# Reshaping an antibody against a eukaryotic ABM domain-containing protein

Target, which may be one domain of the protein: MGTGVFVTVTVPADKVEEFLKVMEADVKGSRAEKGCQRFDLLDLGDNKFSFYEVYEDADAMAHHKTLPHYKGWADFKAANMDTVGASQTVVKFATAGPFP

Starting antibody Fv: VH: QVQLVQSGGEVKKPGASVKVSCKASGYTFDKSFFSWVRQAPGQGLEWMGWINRGRGYTNYEQKFQGRVTMTTDTSTGTAYMELRSLTSDDTAVYYCARQELLRSGSGSIYGMAVWGQGTTVTVSS VL: DIQLTQSPDSLAVSLGERATINCKSSQSLYDAEYDGNLLAWYQQKPGQPPKLLIYWASTRESGVPDRFSGSGSGTDFTLTISSLQAEDVAVYYCQQTYLVPLTFGGGTKVDIK

Predicted complex (target, then binder):
């Protein structure tokens, strides 16, 4: 039974290039984690992006938050708190059926 | 009812290693992160790193990277912290502590609710 | 790494009076995923391990007296002891649980005036 989050942010136009570099590392690093079942970056248009994340359990999710690729995202958000950080929404969920 | 019982104090010479044990009782070992925190005499608390027993994940504070190894023994419910190449700056009380997660499935980490009694390591020539 | 700065380094408060301890973070500890501020407070008496008082900035750990309360958000946090008792003489530490390494504040010693 997977534990997941759906994160959405809006990124200022002048920060999109940096954001995409940070998130490329986060996506690649996350997908390499044994306990990460899904990590997809979604482009919603108009500099709005979502992260679709699923982990095997709470331990795997907590572990993800200790890793350099997560820290890269956290640092980027902290540096852009008034824009990116303020725009952030999170929907938490459990997977409802077979997953992956 | 969860208790963390640590191994006894040790006196070491510079350059030696120390391995401190932390035995969990009254709780399943497989659902938590165990942090190691040290405190030099008269000083504050310093987080050294943690290990997840269930998945074997580790994360070490940068200043200890290369000198510390944290392990677990599932069969005994015991966590270990080994610190190598000791100097007098490593003289401290070493604590293990259980890092808690909420059962709600959010994966929240909220603090260290259960601590071992501490292990005094003295490094002197 | 996230730095936590506690103030004051020490304070003396008369029995029954209010003690206020501040903790400032070098960056926001608010996490939208958890909808909370990932900061904890500990009490430590001589020769003892730390004792968890408060987690998520304002949630009191089970068994902790009502006189202990935590408040604040973002970068600024406060531990308040509403009516200081003799057994509250200790050193108090804040800790952020937002990012590894899980750093602690430098501590605040509370004494009776």
């Amino acid at each position: 039974m997977g534990t997941g989050v759906f994160v959405t942010v809006t990124v200022p136009a002048d920060k999109v290039e940096e954001f995409l570099k940070v998130m490329e590392a986060d996506v690649k690093g996350s997908r390499a984690e044994k306990g990460c079942q899904r990590f997809d970056l979604l482009d919603l248009g108009d500099n709005k992006f979502s992260f679709y994340e699923v982990y095997e359990d709470a331990d795997a999710m907590a572990h993800h938050k200790t890793l350099p690729h997560y820290k890269g995202w956290a640092d980027f958000k902290a540096a852009n708190m008034d824009t990116v950080g303020a725009s952030q929404t999170v929907v938490k969920f459990a997977t409802a059926g077979p997953f992956p | 009812q969860v208790q963390l019982v640590q191994s006894g104090g040790e006196v070491k010479k510079p350059g030696a290693s120390v391995k401190v044990s932390c035995k969990a009782s009254g709780y399943t070992f497989d659902k938590s992160f165990f942090s190691w925190v040290r405190q030099a005499p008269g000083q504050g608390l310093e987080w050294m790193g943690w290990i997840n027993r269930g998945r074997g994940y580790t994360n070490y504070e940068q200043k200890f990277q290369g000198r510390v190894t944290m392990t677990t023994d599932t069969s005994t419910g015991t966590a270990y912290m080994e610190l190598r190449s000791l100097t007098s700056d490593d003289t401290a009380v070493y604590y293990c502590a259980r890092q808690e997660l909420l059962r709600s499935g959010s994966g929240s980490i909220y603090g260290m609710a259960v601590w071992g009694q501490g292990t005094t390591v003295t490094v002197s020539s | 790494d996230i730095q936590l700065t506690q103030s004051p380094d020490s304070l003396a408060v008369s029995l029954g009076e209010r003690a206020t301890i501040n903790c400032k973070s070098s960056q926001s500890l608010y996490d939208a995923e958890y909808d909370g501020n990932l900061l904890a407070w500990y009490q430590q008496k001589p020769g003892q391990p730390p004792k968890l008082l408060i987690y998520w900035a304002s949630t009191r750990e089970s068994g902790v007296p009502d006189r202990f309360s935590g408040s604040g958000s973002g970068t600024d946090f406060t531990l308040t002891i509403s009516s200081l008792q003799a057994e509250d003489v200790a050193v108090y530490y804040c800790q952020q649980t937002y990012l590894v390494p899980l750093t602690f504040g430098g501590g605040t010693k509370v004494d009776i005036k």

The site centres on a helical stretch of the target from Ala58 to Thr66, just after the acidic loop residues Glu56 and Asp57. It extends to helical Tyr70, Ala74 and Lys77, and to strand residues including Val5, Val90, Lys92 and Phe93.

Nothing here is measured: all structures and effects on binding come from a model. Numbering is sequential along each chain. Binder residues are marked heavy or light, and unmarked residues are the target's. Each mutant is built on and compared with the working design, the best so far.

## Light D31E

Is light D31E a stronger binder, a weaker binder, or no change?

Prediction: No real change. In CDR-L1, the aspartate forms a salt bridge with Lys65, while the longer glutamate pairs with Lys77 instead. Trading one lysine for another seems an even exchange, and the swap is dropped.

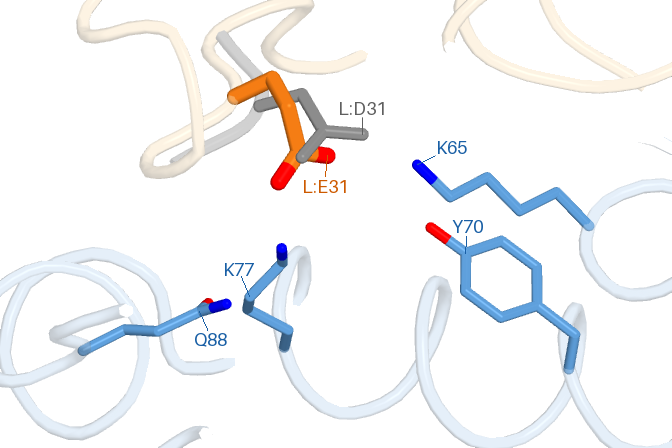
Light D31E near Lys65 and Lys77, with the old side chain gray, the new one orange and target residues blue. The close-ups each come from a single predicted structure, whose polar contacts are dashed; the discussion ignores those that don't recur across predictions.

## Heavy R55E

Does heavy R55E weaken or strengthen binding?

Prediction: Neither; it is about steady. The CDR-H2 arginine pairs with Glu56 and Asp57. Glutamate cannot, and hydrogen-bonds to His63 in a shifted pose. New packing on Thr66, Leu67 and Asp59 may offset the lost bonds. The working design stands.

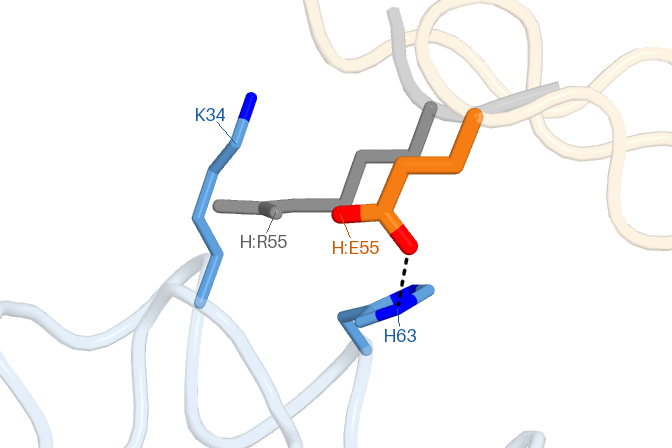
Heavy R55E near Lys34 and His63, with the old binder laid onto the new pose.

## Heavy N52H and G105L

What do heavy N52H and G105L do to binding strength?

Prediction: It increases, and both are kept. Histidine preserves the asparagine's hydrogen bond and packing with Asp59. In CDR-H3, glycine only grazes Thr3, whereas leucine rests on Lys92 and Phe93. Heavy Arg103 also gains a salt bridge to Asp59. The added nonpolar contact plausibly helps, but neither swap is tested alone.

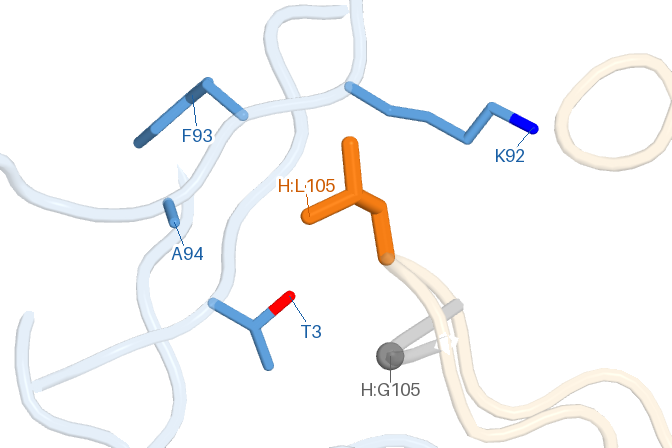
Heavy G105L beside Thr3, Lys92 and Phe93.

## Heavy R55K

True or false: heavy R55K boosts affinity?

Prediction: True, affinity goes up, and lysine joins the working design. Both side chains form salt bridges with Glu56 and Asp57. A positive charge suits this acidic loop, though the contacts do not explain the preference for lysine.

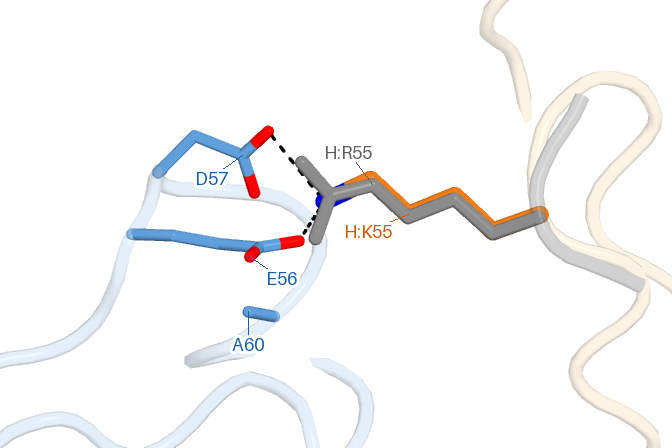
Heavy R55K beside Glu56 and Asp57.

## Heavy K55E

Could you tell me whether heavy K55E improves affinity?

Prediction: No, it drops sharply, so lysine stays. The bridges to Glu56 and Asp57 vanish, leaving glutamate just brushing Lys34 and His63. The pose shifts, and heavy Phe33 and heavy His52 lose their packing on Asp59. Since the starting design tolerates glutamate here, the cost apparently depends on how the rest of the interface resettles.

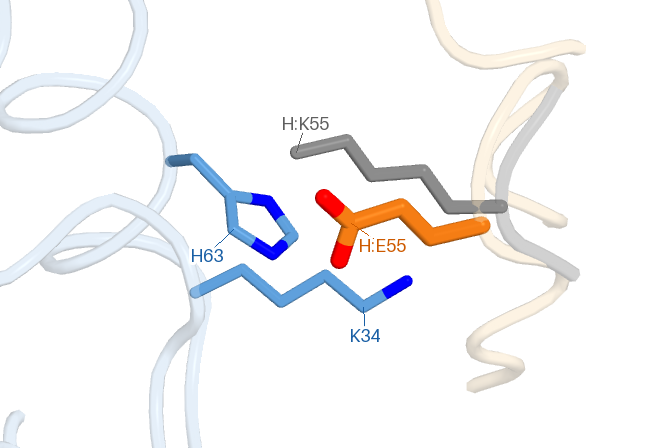
Heavy K55E near Lys34 and His63, with the old binder laid onto the new pose.

## Heavy K55E and L105G

Do heavy K55E and L105G give a stronger binder, a weaker one, or no change?

Prediction: A weaker binder, which is set aside. Glycine gives up the leucine's contact with Lys92, and glutamate leaves the acidic loop for Lys34 as the pose moves. That salt bridge, and another from heavy Lys31 to Asp57, may explain why the loss is milder than with heavy K55E alone.

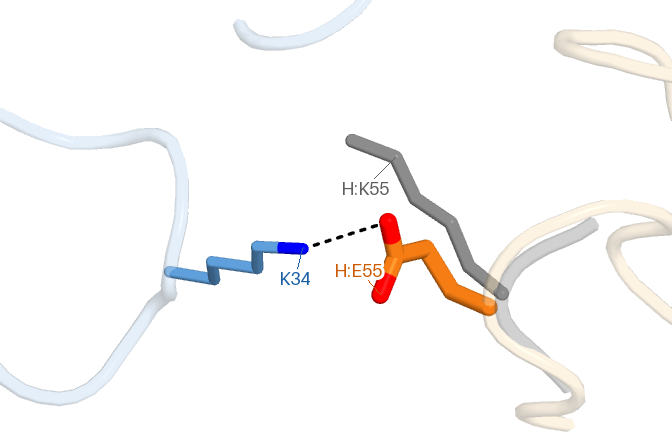
Heavy K55E beside Lys34, with the old binder laid onto the new pose.

## Heavy L101H and L105E, light A32K

Do heavy L101H, heavy L105E and light A32K weaken or strengthen binding?

Prediction: They weaken it greatly and are discarded. Histidine replaces packing on Ala58 and Asp59 with a hydrogen bond to Asp59. Glutamate turns packing on Lys92 into a salt bridge. Lysine keeps the alanine's Gln88 contact and bonds to the backbone of Gly85, Ala86 and Gln88. Polar groups must shed water to bind, so these bonds may not repay the lost packing.

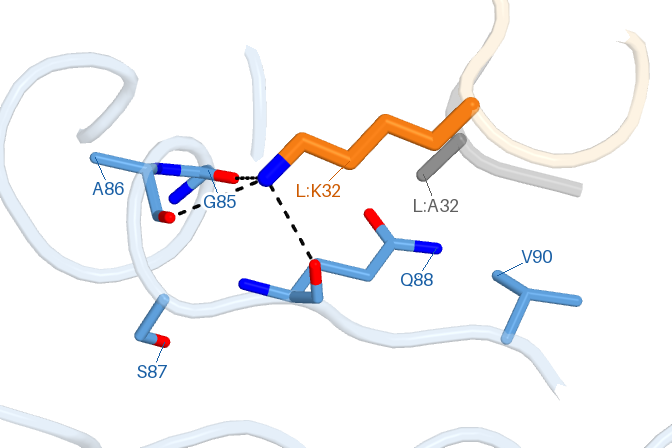
Light A32K beside Gly85, Ala86 and Gln88.

## Heavy K31H and L105N

How do heavy K31H and L105N affect binding strength?

Prediction: It decreases, and neither is kept. In CDR-H1, histidine packs on Asp59, which lysine hardly reaches. Asparagine loses the leucine's hold on Lys92, and light Glu33 ends up near the like-charged Glu53. Either change could contribute to the decline.

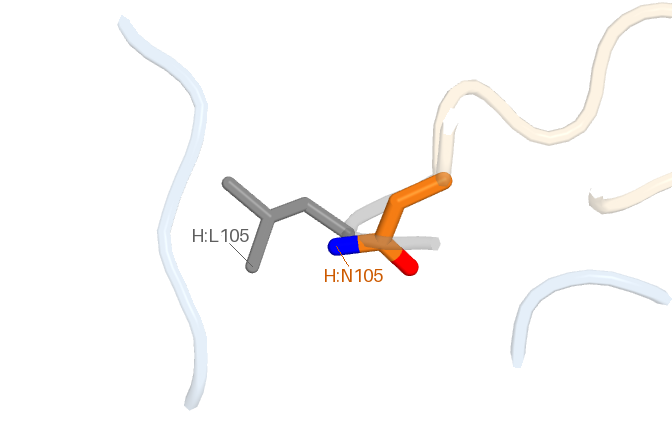
Heavy L105N, with the old binder laid onto the new pose and no target residue close enough to draw.

## Heavy N59Y

True or false: heavy N59Y raises affinity?

Prediction: True, and tyrosine is carried forward. The CDR-H2 asparagine packs on Thr66 and hydrogen-bonds to its backbone; tyrosine keeps only the packing. Light Asp31 also loses its bridge to Lys65. Perhaps the broad ring covers Thr66 well enough to outweigh both losses.

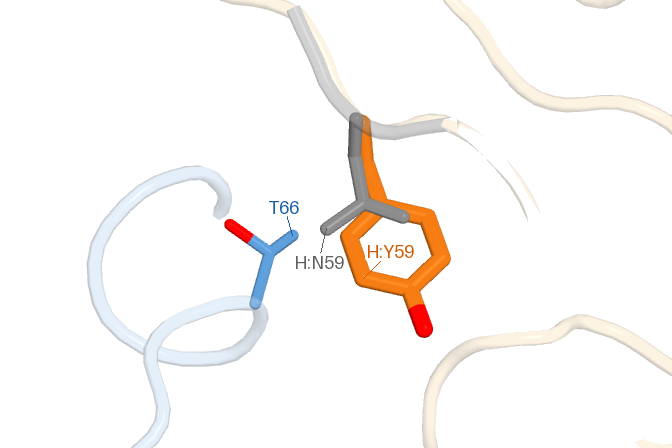
Heavy N59Y beside Thr66.

## Light E33N, Y98F and L99R

Would you say light E33N, Y98F and L99R improve affinity?

Prediction: No, it falls steeply, and all are dropped. Asparagine still touches Val90 but loses the glutamate's Lys65 salt bridge and Val5 packing. In CDR-L3, phenylalanine lacks the hydroxyl that bonds to Lys77. Arginine gives up the leucine's Tyr70 contact and pairs with Asp75, but sits near positive Lys71. Each swap sacrifices something, so the blame cannot be assigned.

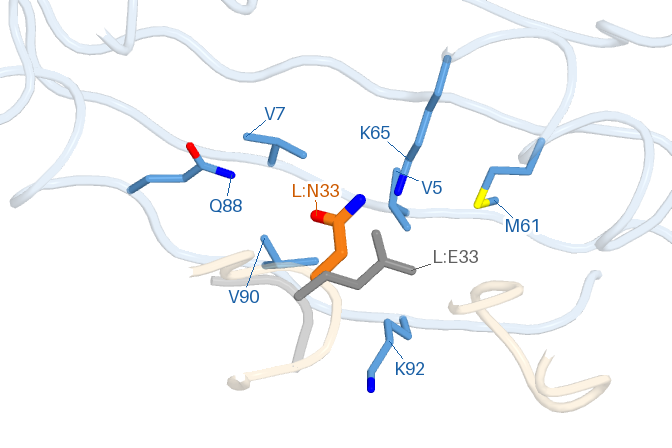
Light E33N among Val5, Lys65, Val90 and Lys92.

## Heavy Y57S, light A32L and E33I

Which bin fits heavy Y57S with light A32L and E33I: stronger, weaker or unchanged?

Prediction: Much weaker, so the working design stands. Serine replaces the CDR-H2 tyrosine's packing on Ala60 and His63 with a hydrogen bond to His63. Leucine adds Val90 to the alanine's Gln88 contact. Isoleucine packs on Val5 and Met61 but cannot pair with Lys65. Losing the ring and the charge probably outweighs the new nonpolar contacts.

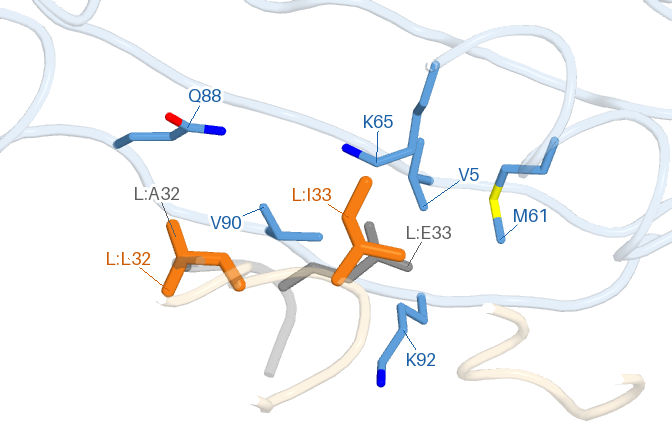
Light E33I and A32L near Val5, Met61, Lys65, Gln88 and Val90.

## Heavy L101I and A113G

Do heavy L101I and A113G weaken or strengthen binding?

Prediction: Neither; it holds about level, and the pair is not adopted. In CDR-H3, isoleucine packs on Ala58 and Asp59, which leucine now only skims. Heavy position 113 makes no lasting contact either way. The closer fit seems to add little.

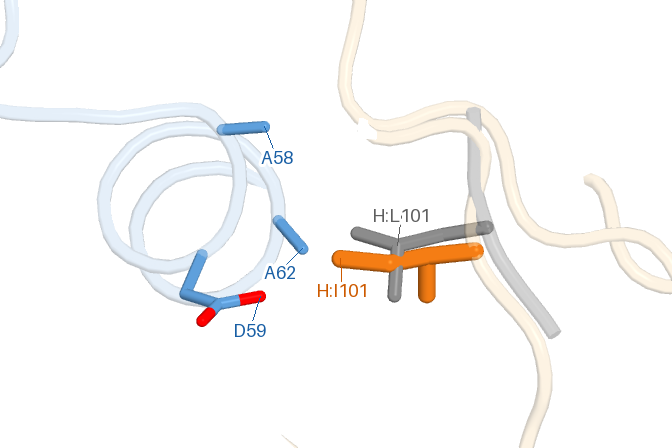
Heavy L101I beside Ala58, Asp59 and Ala62.

## Heavy F33A and G107D

What is the impact of heavy F33A and G107D on binding strength?

Prediction: It decreases heavily, and both are discarded. The CDR-H1 phenylalanine lies against Asp59 and Ala62, beyond alanine's reach. The CDR-H3 glycine grazes the same helix, while aspartate finds no partner. Heavy Arg103 also loses its Asp59 bridge. The missing ring is a likely cause, though extra negative charge near an acidic patch could hurt too.

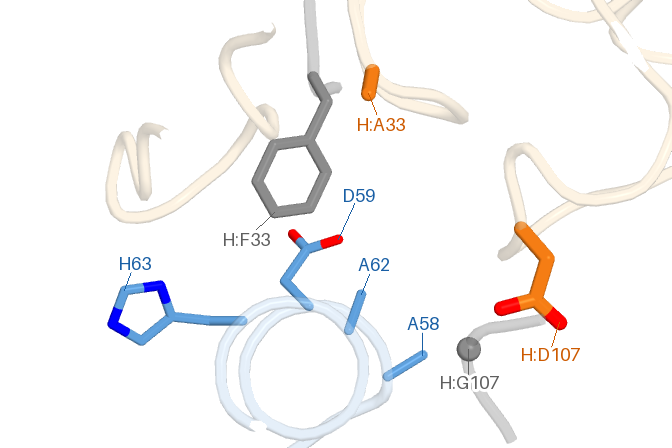
Heavy F33A and G107D near Ala58, Asp59, Ala62 and His63.

## Heavy I109Y

True or false: heavy I109Y boosts affinity?

Prediction: False; affinity stays about level, and the swap is not kept. The CDR-H3 isoleucine has no stable contact, whereas tyrosine packs on Ala62 and hydrogen-bonds to its backbone. New contacts alone do not guarantee a gain.

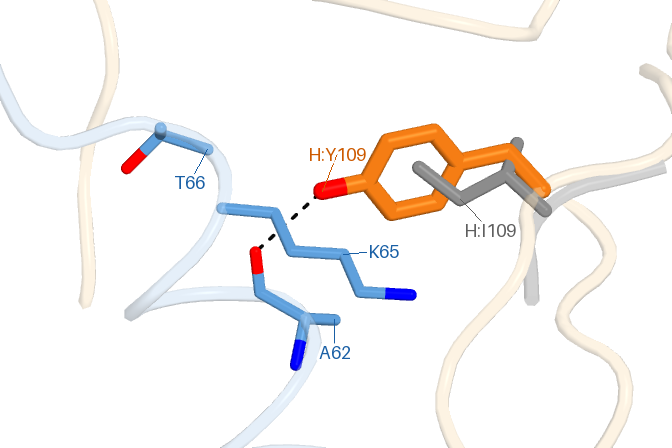
Heavy I109Y near Ala62, Lys65 and Thr66.

## Heavy I109Y and A113G, light G36A

Could you tell me whether heavy I109Y and A113G with light G36A improve affinity?

Prediction: Yes, it improves, and all three enter the working design. Tyrosine again packs on Ala62 but now bonds to Asp59. Heavy Tyr57 also gains contact with Asp59, while heavy Arg103 loses its bridge there. The other two positions have no steady target contact before or after. Since tyrosine alone changes little, they may help by adjusting loop shape.

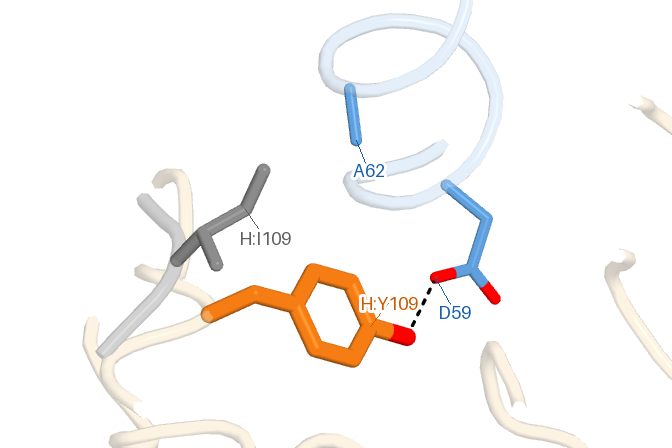
Heavy I109Y beside Asp59 and Ala62.

## Light L99F

Does light L99F make a stronger binder, a weaker one, or no difference?

Prediction: A far weaker binder, so leucine stays. Leucine lies against Tyr70 and Ala74; phenylalanine keeps Tyr70 but trades Ala74 for Lys71. Light Tyr98 loses its bond to Lys77, and light Ser28 leaves Met81. The ring may be too bulky to seat the light chain properly.

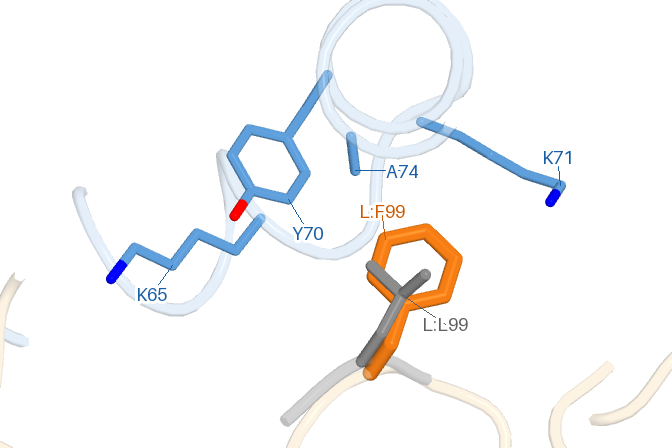
Light L99F beside Tyr70, Lys71 and Ala74.

## Heavy T58L

Does heavy T58L weaken or strengthen binding?

Prediction: Neither; it is about steady, and threonine stays. This CDR-H2 residue only brushes His63, and leucine adds just a glancing touch on Thr66. The position seems too peripheral for extra bulk to help.

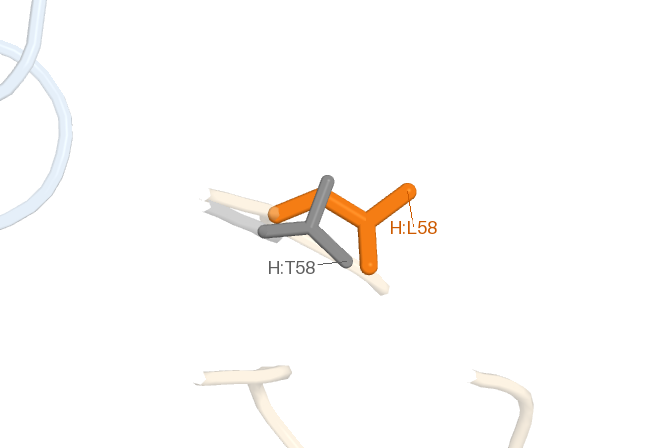
Heavy T58L, with no target residue close enough to draw.

## Heavy Y57L

How does heavy Y57L affect binding strength?

Prediction: It decreases sharply, and the swap is dropped. Tyrosine spans Asp59, Ala60 and His63, while leucine reaches only His63. Heavy Phe33 also loses its Asp59 contact. As the serine mutant hints, a smaller side chain seems unable to cover this helix face.

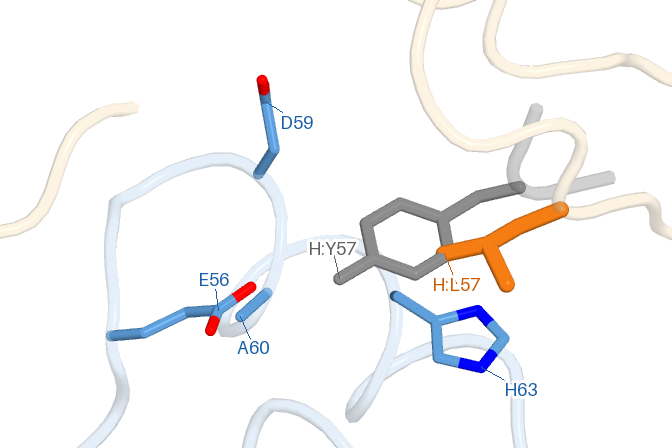
Heavy Y57L near Asp59, Ala60 and His63.

## What the target wants

The best design carries heavy N52H, R55K, N59Y, G105L, I109Y and A113G, plus light G36A. It is predicted to bind far better than the start, with a confidently modelled interface.

Final sequence: VH: QVQLVQSGGEVKKPGASVKVSCKASGYTFDKSFFSWVRQAPGQGLEWMGWIHRGKGYTYYEQKFQGRVTMTTDTSTGTAYMELRSLTSDDTAVYYCARQELLRSLSGSYYGMGVWGQGTTVTVSS VL: DIQLTQSPDSLAVSLGERATINCKSSQSLYDAEYDANLLAWYQQKPGQPPKLLIYWASTRESGVPDRFSGSGSGTDFTLTISSLQAEDVAVYYCQQTYLVPLTFGGGTKVDIK

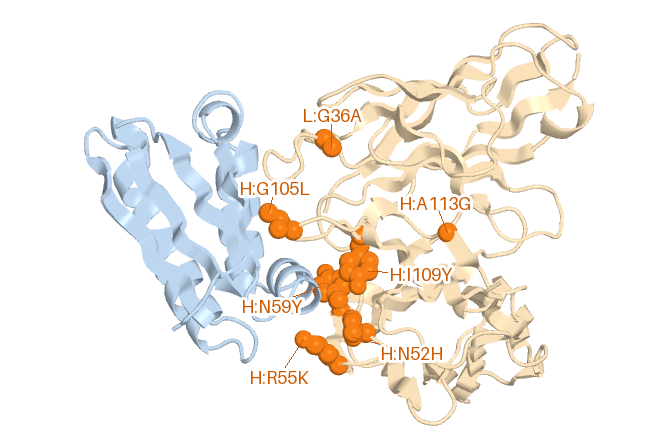
The final complex, with the target pale blue, the binder pale orange and side chains that differ from the start as orange spheres.

The predictions favor aromatic cover over the helix from Asp59 to Thr66. Heavy Phe33, Trp50, His52, Tyr57, Tyr59 and Tyr109 supply it, with heavy His52 and Tyr109 also hydrogen-bonding to Asp59. Single swaps support tyrosine at heavy 57 and 59 most directly.

Around that core, they favor lysine at heavy 55 facing Glu56 and Asp57, and leucine at light 99 against Tyr70 and Ala74. Evidence from combined swaps also points to leucine at heavy 105 on Lys92 and Phe93, glutamate at light 33 for Lys65, and a tyrosine hydroxyl at light 98 for Lys77.

They disfavor shrinking the rings on the helix, putting phenylalanine at light 99, and reversing the charge at heavy 55 in the improved interface. Mutants that trade leucine packing for polar side chains are also predicted to bind less well, even when new bonds form.